# Swapping residues in an antibody against a Bacilli acyltransferase

The target is an acyltransferase from Bacilli: MKKIIFLLKERNPRLSNKKRADMYRKKLGRMGGDCEVFMKVSFGSEPYLIELGDNVRITYGVKFITHDGGIFVLRNLGLAKNKAVYGKIKIGNNTFIGNDAIILPGVTIGDNCIIGAGSVVTRSIPSNSVAAGVPAKVLRSIQEYLENNEPLMHETLKMTAIEKKDYLLKNGDNKFIKK

The starting antibody Fv, with VH and VL each numbered sequentially: VH: QVQLQESGPGLVAPSQSLSITCTVSGFSLKSSVINWVRQPPGKGLEWLGMIWLNGKTYYNSALKSRLSISKDNSKSQVFLKMNSLHTDDTARYYCAREWSFGLGYWGQGTTVTVSS VL: DIVLTQSPASLSASVGETVTITCRASGNLLNLLAWYQQKQGKSPQLLVYYASNLADGVPSRFSGSGSGTQYSLKINSLQPDDFGSYYCQHNIEKLTFGGGTKLEIK

In silico complex, binder last:
């Protein structure tokens, strides 16, 4: 009953991401202020082993894994009877975790980090890093990220939808990301 | 061309204050982290502190009470101030631009001698 | 505070030899380790950043390696211009330099 009510509230598409984060605050080991948790985030079976700093944004489908499920193989071989392996996960302040990223046990991600969508973070990531991939690697610093993106920035966040459309359609291709 | 140039007083009496200016060109100071490093004669490198993109400063714990770092982005200048000088503060003082997790660009340094 | 210990403190070698300088940290550096060369009377120059990436213009006979708490700088086929002092540096929270290694011609 209590678990079903929690799940229905958590999955409400009208629930703000900040309010969704607050629903997890008592379940996690620590959660700072101004955090956001998107839908379909899993904190796993040991959420009390997870600590989030201030202003952490955890986007859609991110999964935290706090124990090593592979120990199952050793248990079946008789080499780890009744044993398990765990790892704490720590996320620093002002850090963004992209859609569908997977964070493994024992990982610490520092302050001011950007973790790319779909990444599998198998090692700790130092502060001020942009990291992505499977396994995730540090690609560049936040300084480099700013310098690379600054020429492409548009001052659109206070615009109406009509203003934004008219503005963006007047820009040449060199003002947009190219892959 | 990325350049950093330190300008300081040369000779300073003990107990006085040191002010050094780092003037930069060839890059945007507002998107850069600038570090201060000194080297006493015949000795190794000692980090003093840094000023980050947003103006936040970090200092060597042993020197923090005497140090102040600031900048003026519009003038492309970073400032180091150190109070209560000792003869042990005699050193060559460098500013350096942090890039890719290393100090990739250094000034020539300016020598400061603290003596009566 | 993470302390860096460089070894050796000084090293004599001949032109053409291969040398290795080590840097040991008191805690995990997460590959945030850089190597610098300083020739007498000159500013330090970045050789290696993020443990193993060569800085622009650095000859390929230089290489950095290591992880965690143990890092090395290797110089293959020493040239006359390679003599001077070498420093490691970490960037975990605050910057710290190692004590330096002086490389002299034998």
């Amino acid at each position: 009953m209590k678990k079903i009510i929690f799940l229905l509230k958590e999955r409400n598409p009208r629930l703000s991401n900040k309010k969704r984060a607050d629903m997890y605050r008592k379940k996690l080991g620590r959660m700072g202020g101004d955090c956001e948790v998107f839908m379909k985030v899993s904190f796993g079976s040991e959420p009390y082993l997870i600590e989030l700093g201030d202003n952490v944004r955890i986007t859609y489908g991110v999964k935290f894994i706090t124990h090593d499920g592979g120990i199952f193989v050793l248990r079946n071989l008789g080499l780890a009877k009744n044993k398990a392996v765990y790892g704490k996960i720590k996320i620093g302040n002002n850090t963004f975790i992209g859609n569908d990223a997977i964070i493994l046990p024992g990982v610490t991600i520092g302050d001011n980090c950007i973790i790319g969508a779909g990444s599998v973070v198998t090692r700790s990531i130092p502060s001020n890093s942009v990291a992505a991939g499977v396994p995730a690697k540090v690609l560049r610093s936040i300084q480099e990220y700013l310098e690379n993106n600054e020429p492409l920035m548009h001052e659109t966040l206070k615009m109406t939808a009509i203003e934004k459309k008219d503005y963006l359609l007047k820009n040449g291709d060199n003002k947009f990301i190219k892959k | 061309q990325v350049q950093l140039q330190e300008s300081g007083p040369g000779l300073v009496a003990p107990s006085q204050s040191l002010s050094i200016t780092c003037t930069v060109s060839g890059f945007s100071l507002k998107s850069s982290v600038i570090n201060w490093v000194r080297q006493p004669p015949g000795k190794g490198l000692e980090w003093l502190g840094m000023i980050w993109l947003n103006g936040k400063t970090y200092y060597n714990s042993a020197l923090k009470s005497r140090l102040s770092i600031s900048k003026d982005n519009s003038k492309s200048q970073v400032f180091l101030k150190m109070n209560s000088l000792h003869t042990d503060d005699t050193a060559r003082y460098y500013c350096a631009r942090e890039w890719s997790f290393g100090l990739g660009y250094w000034g020539q340094g300016t020598t400061v001698t603290v003596s009566s | 505070d993470i302390v860096l210990t460089q070894s050796p403190a000084s090293l004599s070698a001949s032109v053409g030899e291969t040398v290795t300088i080590t840097c040991r940290a008191s805690g995990n550096l997460l590959n945030l380790l850089a190597w610098y060369q300083q020739k007498q009377g000159k500013s330090p120059q970045l050789l290696v950043y993020y443990a193993s990436n060569l800085a622009d213009g650095v000859p390929s006979r230089f290489s950095g390696s290591g992880s965690g708490t143990q890092y090395s700088l290797k110089i293959n086929s020493l040239q006359p211009d390679d003599f001077g002092s070498y420093y490691c540096q970490h960037n975990i929270e605050k910057l710290t330099f190692g004590g330096g290694t002086k490389l002299e011609i034998k």

All structures and binding effects described here are predicted by computation, and none has been measured.

## Trial 1: VH W99N

Q: VH Trp99, in CDR-H3, lies against Gln143, Glu144 and Glu147 on a target helix. What happens with asparagine there?

A: The variant is a poorer predicted binder, with no reliably modelled pose. Asparagine may be too short to replace those contacts. The starting design remains the reference, the best so far.

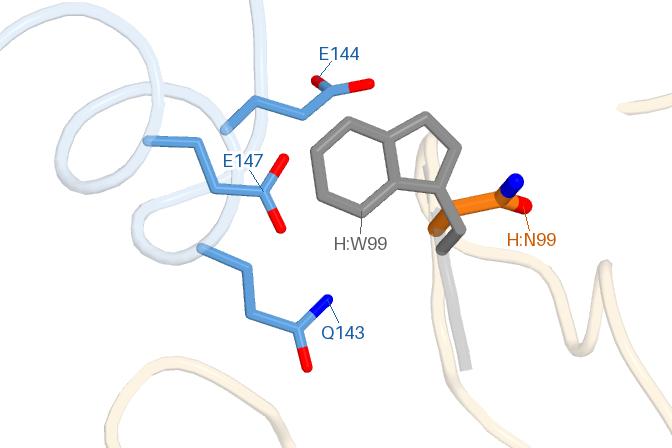
VH W99N beside target Gln143, Glu144 and Glu147, with the old side chain gray, the new one orange and target residues blue. Each close-up shows one of several predicted models, with close polar atoms joined by dashes; the description keeps to bonds found in a majority of the models.

## Trial 2: VH L53Q/W99H and VL L32I

Q: VH Leu53 in CDR-H2 touches target Gln143, VH Trp99 covers the same helix, and VL Leu32 in CDR-L1 meets target Pro126. How does swapping all three fare?

A: It comes out behind in the prediction. The pose is uncertain, and no single swap can be blamed.

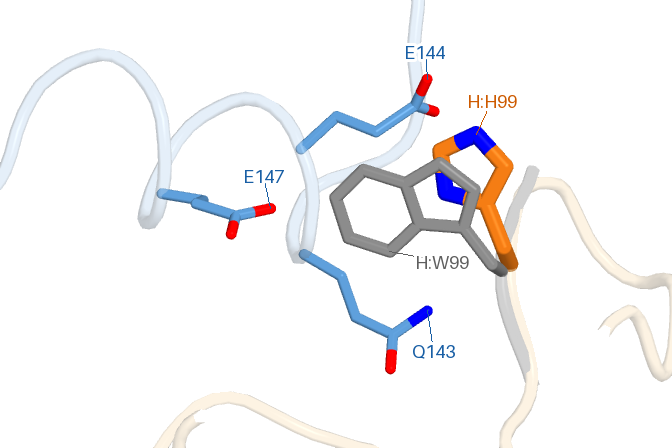
VH W99H, overlaid on the reference pose, near target Gln143, Glu144 and Glu147.

## Trial 3: VL Y50T

Q: VL Tyr50, in CDR-L2, rests on Val138 in a target strand. What does threonine do?

A: This swap is computed to be unfavorable. No dependable pose emerges, but threonine plausibly lacks the reach of the ring.

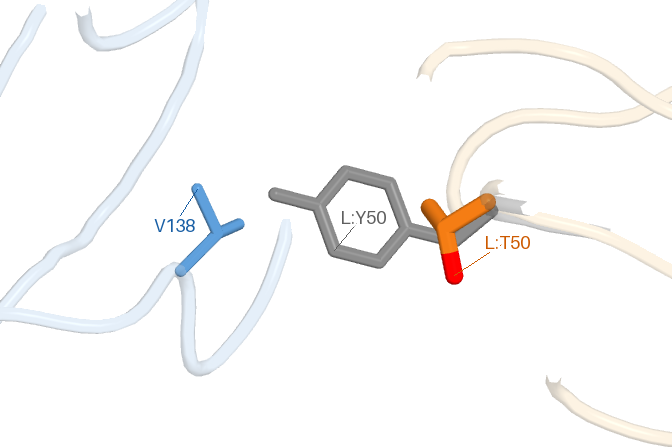
VL Y50T, overlaid on the reference pose, near target Val138.

## Trial 4: VH S31V

Q: VH Ser31, in CDR-H1, sits against Leu146 on the target helix. What if it becomes valine?

A: The result is a far better predicted binder and becomes the reference. Valine still meets Leu146, probably offering it a better hydrophobic partner than serine's hydroxyl. Elsewhere, VH Trp52 gains target Ile142 and VH Phe101 gains target Arg140, while VH Trp99 loses packing against Gln143.

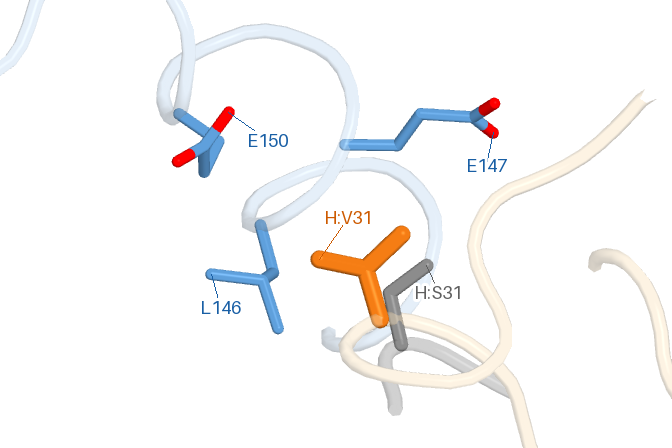
VH S31V with target Leu146, Glu147 and Glu150.

## Trial 5: VH L53F/S100D/F101H

Q: VH Leu53 contacts target Gln143 and Leu146. In CDR-H3, VH Ser100 hydrogen-bonds to target Glu144, and VH Phe101 lies across target Val138, Arg140 and Ser141. How do these swaps perform together?

A: They underperform badly in silico and leave the pose unresolved. Charge repulsion and lost hydrophobic packing could both contribute.

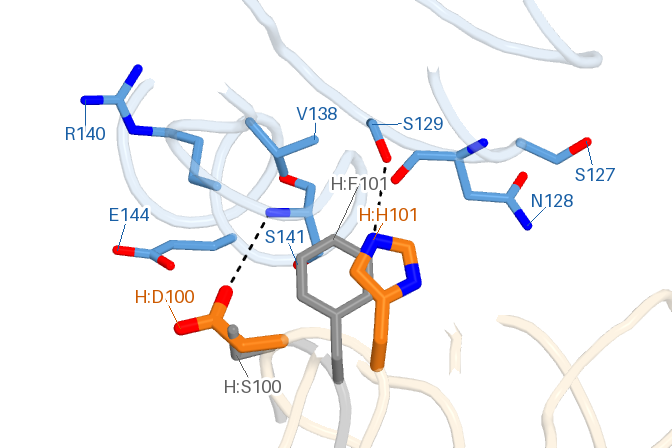
VH S100D/F101H with target Ser127, Asn128, Ser129, Val138, Arg140, Ser141 and Glu144.

## Trial 6: VH K30R and VL I92D/E93N

Q: In the reference, VH Lys30 in CDR-H1 and VL Ile92 and Glu93 in CDR-L3 make no consistent target contact. Does changing them matter?

A: The trio comes out ahead in the prediction and is carried forward. VH Arg30 forms a salt bridge with target Glu150, VL Asn93 hydrogen-bonds to target Asn128, and VL Asp92 grazes target Ser127. The VH Val31 backbone also gains a hydrogen bond to target Gln143. These polar links probably help, though the credit cannot be divided.

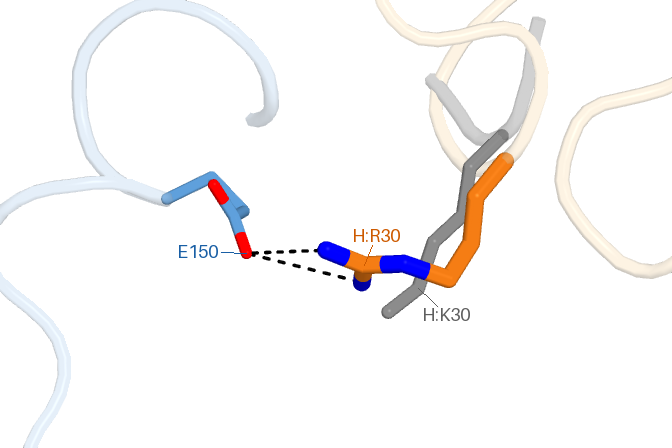
VH K30R with target Glu150.

## Trial 7: VH F101N

Q: VH Phe101 now spans target Asn128, Ser129, Val138, Arg140 and Ser141. How does asparagine compare?

A: By the score it is far inferior, and its placement is uncertain. A small amide probably cannot cover the surface that the ring does.

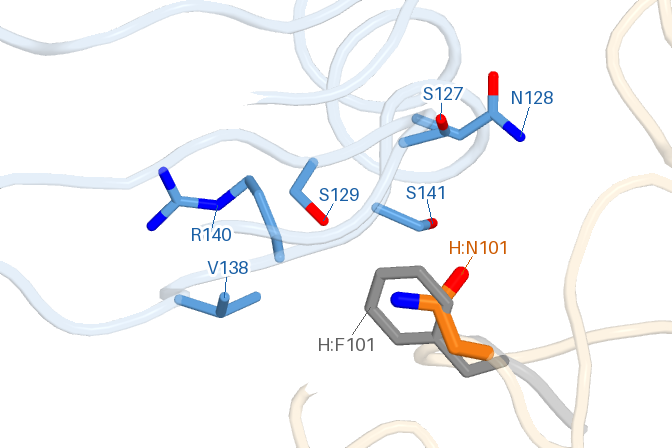
VH F101N with target Ser127, Asn128, Ser129, Val138, Arg140 and Ser141.

## Trial 8: VH S100D

Q: VH Ser100 nestles against target Glu144 and hydrogen-bonds to it. What does aspartate do on its own?

A: It makes a much poorer predicted binder. Aspartate bonds to the backbone of target Ser141 but brings negative charge close to Glu144, and the bond from VH Val31 to target Gln143 disappears. Trading a hydrogen-bond partner for a like charge is the likely cost.

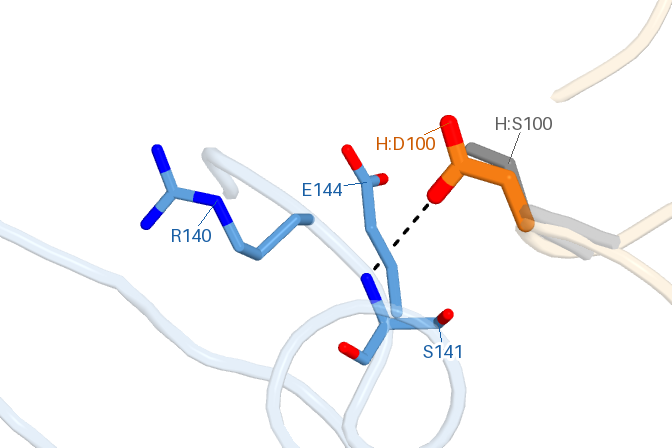
VH S100D with target Arg140, Ser141 and Glu144.

## Trial 9: VH S32T/E98D and VL N93S

Q: VH Ser32 in CDR-H1 and Glu98 in CDR-H3 only brush target Gln143, while VL Asn93 bonds to target Asn128. What comes of three conservative swaps?

A: The set underperforms in silico. VH Asp98 still brushes Gln143, but VH Thr32 and VL Ser93 hold no stable contact. Losing the Asn128 bond may matter, as may losing the VH Val31 backbone bond.

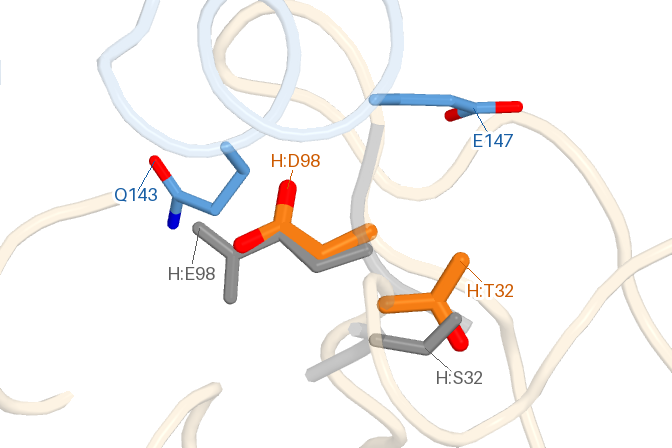
VH S32T/E98D with target Gln143 and Glu147.

## Trial 10: VH V33S/S100E and VL Y50K

Q: VH Val33 in CDR-H1 skims target Gln143, VH Ser100 bonds to target Glu144, and VL Tyr50 leans on target Val138. Where does this combination land?

A: It is about level in the prediction, so the reference stands. VH Ser33 hydrogen-bonds to Gln143, and VL Lys50 to the backbone of target Leu139. VH Glu100 bonds to the target's Ser141 backbone but sits near the like-charged Glu144. The new bonds may offset that repulsion and some lost packing.

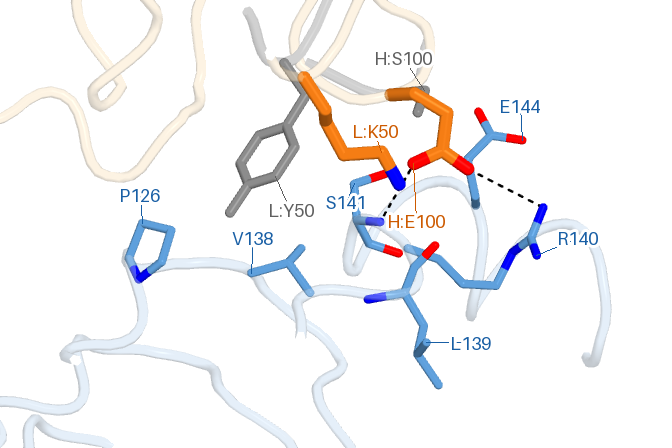
VH S100E and VL Y50K with target Pro126, Val138, Leu139, Arg140, Ser141 and Glu144.

## Trial 11: VH W99R

Q: VH Trp99 lies along target Gln143, Glu144 and Glu147 in the reference. What happens with arginine there?

A: Arginine outperforms tryptophan in silico and joins the reference. It forms a salt bridge with Glu147, which VH Val31 now also touches. Unlike asparagine, it offers both length and positive charge, which seem to suit this acidic helix.

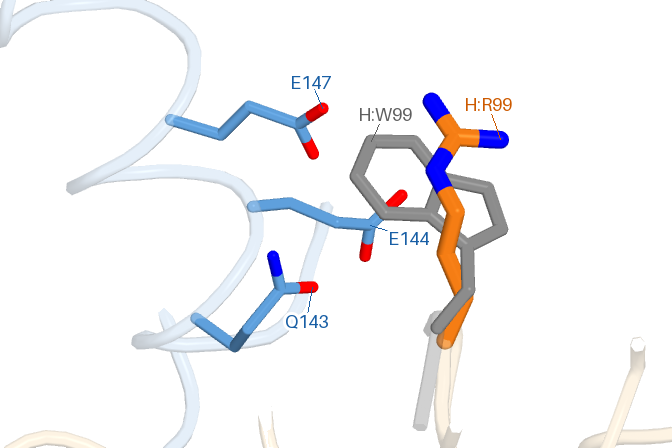
VH W99R with target Gln143, Glu144 and Glu147.

## Trial 12: VL L32N

Q: VL Leu32 presses against Pro126 in a target loop. What is the effect of asparagine?

A: The swap is computed to be strongly unfavorable. Asparagine hardly reaches Pro126, and several VH contacts with the target helix vanish. The proline ring probably needs a nonpolar neighbor.

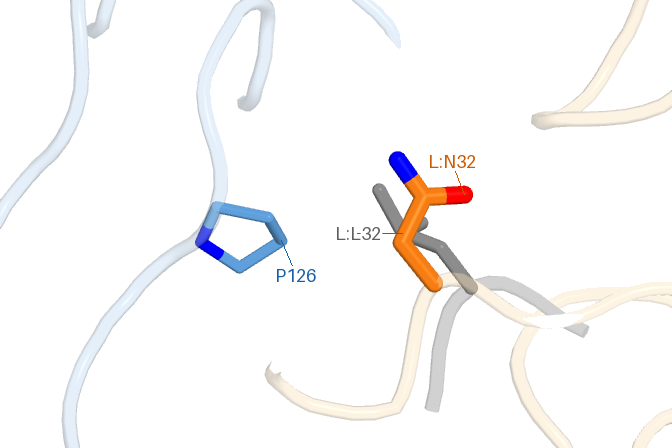
VL L32N with target Pro126.

## Trial 13: VH E98G

Q: VH Glu98 makes only glancing contact with target Gln143. What if glycine replaces it?

A: The variant falls far behind in the prediction, without a trustworthy pose. The contacts do not explain this, though glycine might loosen CDR-H3.

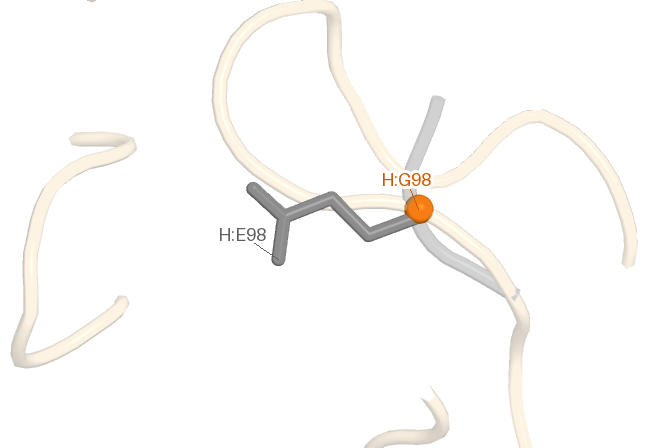
VH E98G, overlaid on the reference pose, with no target residue close enough to draw.

## Trial 14: VH V33T/E98P and VL Y50D

Q: VH Val33 and Glu98 lightly touch target Gln143, and VL Tyr50 covers target Val138. How does this set fare?

A: It is far inferior by the score, with no settled pose. Proline could distort CDR-H3 and aspartate could forfeit the tyrosine's packing, but neither effect is isolated.

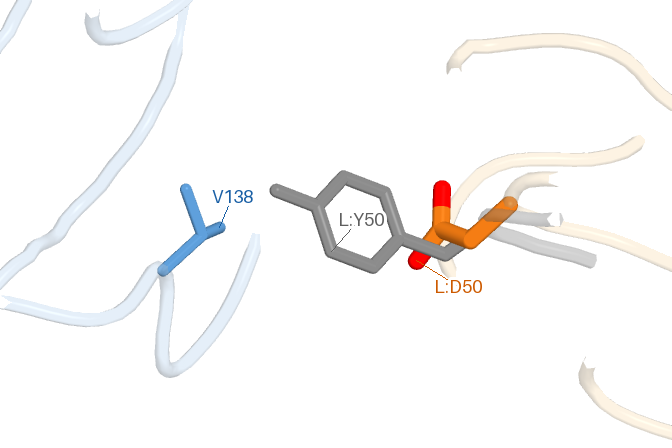
VL Y50D with target Val138.

## Trial 15: VL L32W

Q: VL Leu32 sits against target Pro126. How does tryptophan do in its place?

A: It gives a much poorer predicted binder. Tryptophan keeps the Pro126 contact and VL Tyr50 joins in, but VH Val31 loses its bond to target Gln143 and its contact with Glu150. The bulky ring may shift the antibody's fit against the helix.

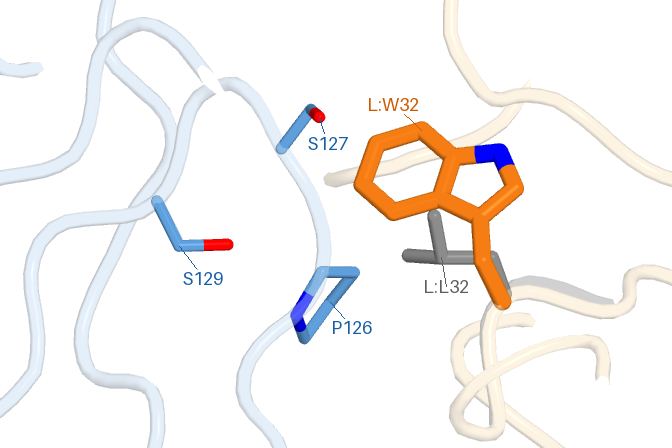
VL L32W with target Pro126, Ser127 and Ser129.

## VH K30R/S31V/W99R and VL I92D/E93N together

The best design is the reference from trial 11, a far better predicted binder than the start, with a confidently modelled interface.

Its sequence: VH: QVQLQESGPGLVAPSQSLSITCTVSGFSLRVSVINWVRQPPGKGLEWLGMIWLNGKTYYNSALKSRLSISKDNSKSQVFLKMNSLHTDDTARYYCARERSFGLGYWGQGTTVTVSS VL: DIVLTQSPASLSASVGETVTITCRASGNLLNLLAWYQQKQGKSPQLLVYYASNLADGVPSRFSGSGSGTQYSLKINSLQPDDFGSYYCQHNDNKLTFGGGTKLEIK

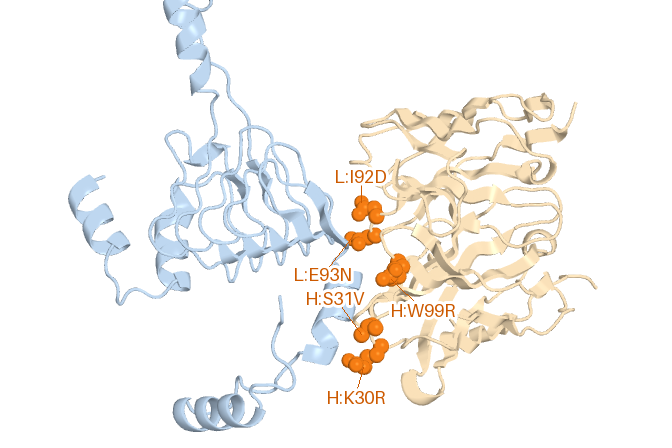
The whole final complex, with the target pale blue, the binder pale orange and side chains that differ from the start as orange spheres.

## What this target wants from a binder

Along the target helix, the predictions favor long, positive side chains: VH Arg97 and Arg99 at Glu147, and VH Arg30 at Glu150. They also favor nonpolar ones, with VH Val31 on target Leu146 and VH Trp52 and Leu53 around target Ile142. Small, neutral VH Ser100 suits target Glu144.

On the neighboring loop and strands, they favor aromatic VH Phe101 by target Asn128 and Ser141, VL Tyr50 on target Val138, and medium-sized, hydrophobic VL Leu32 alongside VL Leu30 on target Pro126. VH Arg30, VL Asp92 and VL Asn93 are supported only as a group.

The predictions argue against asparagine at VH 99 or 101, aspartate at VH 100, threonine at VL 50, and a polar or oversized residue at VL 32. They also disfavor glycine at VH 98, even though that position scarcely meets the target.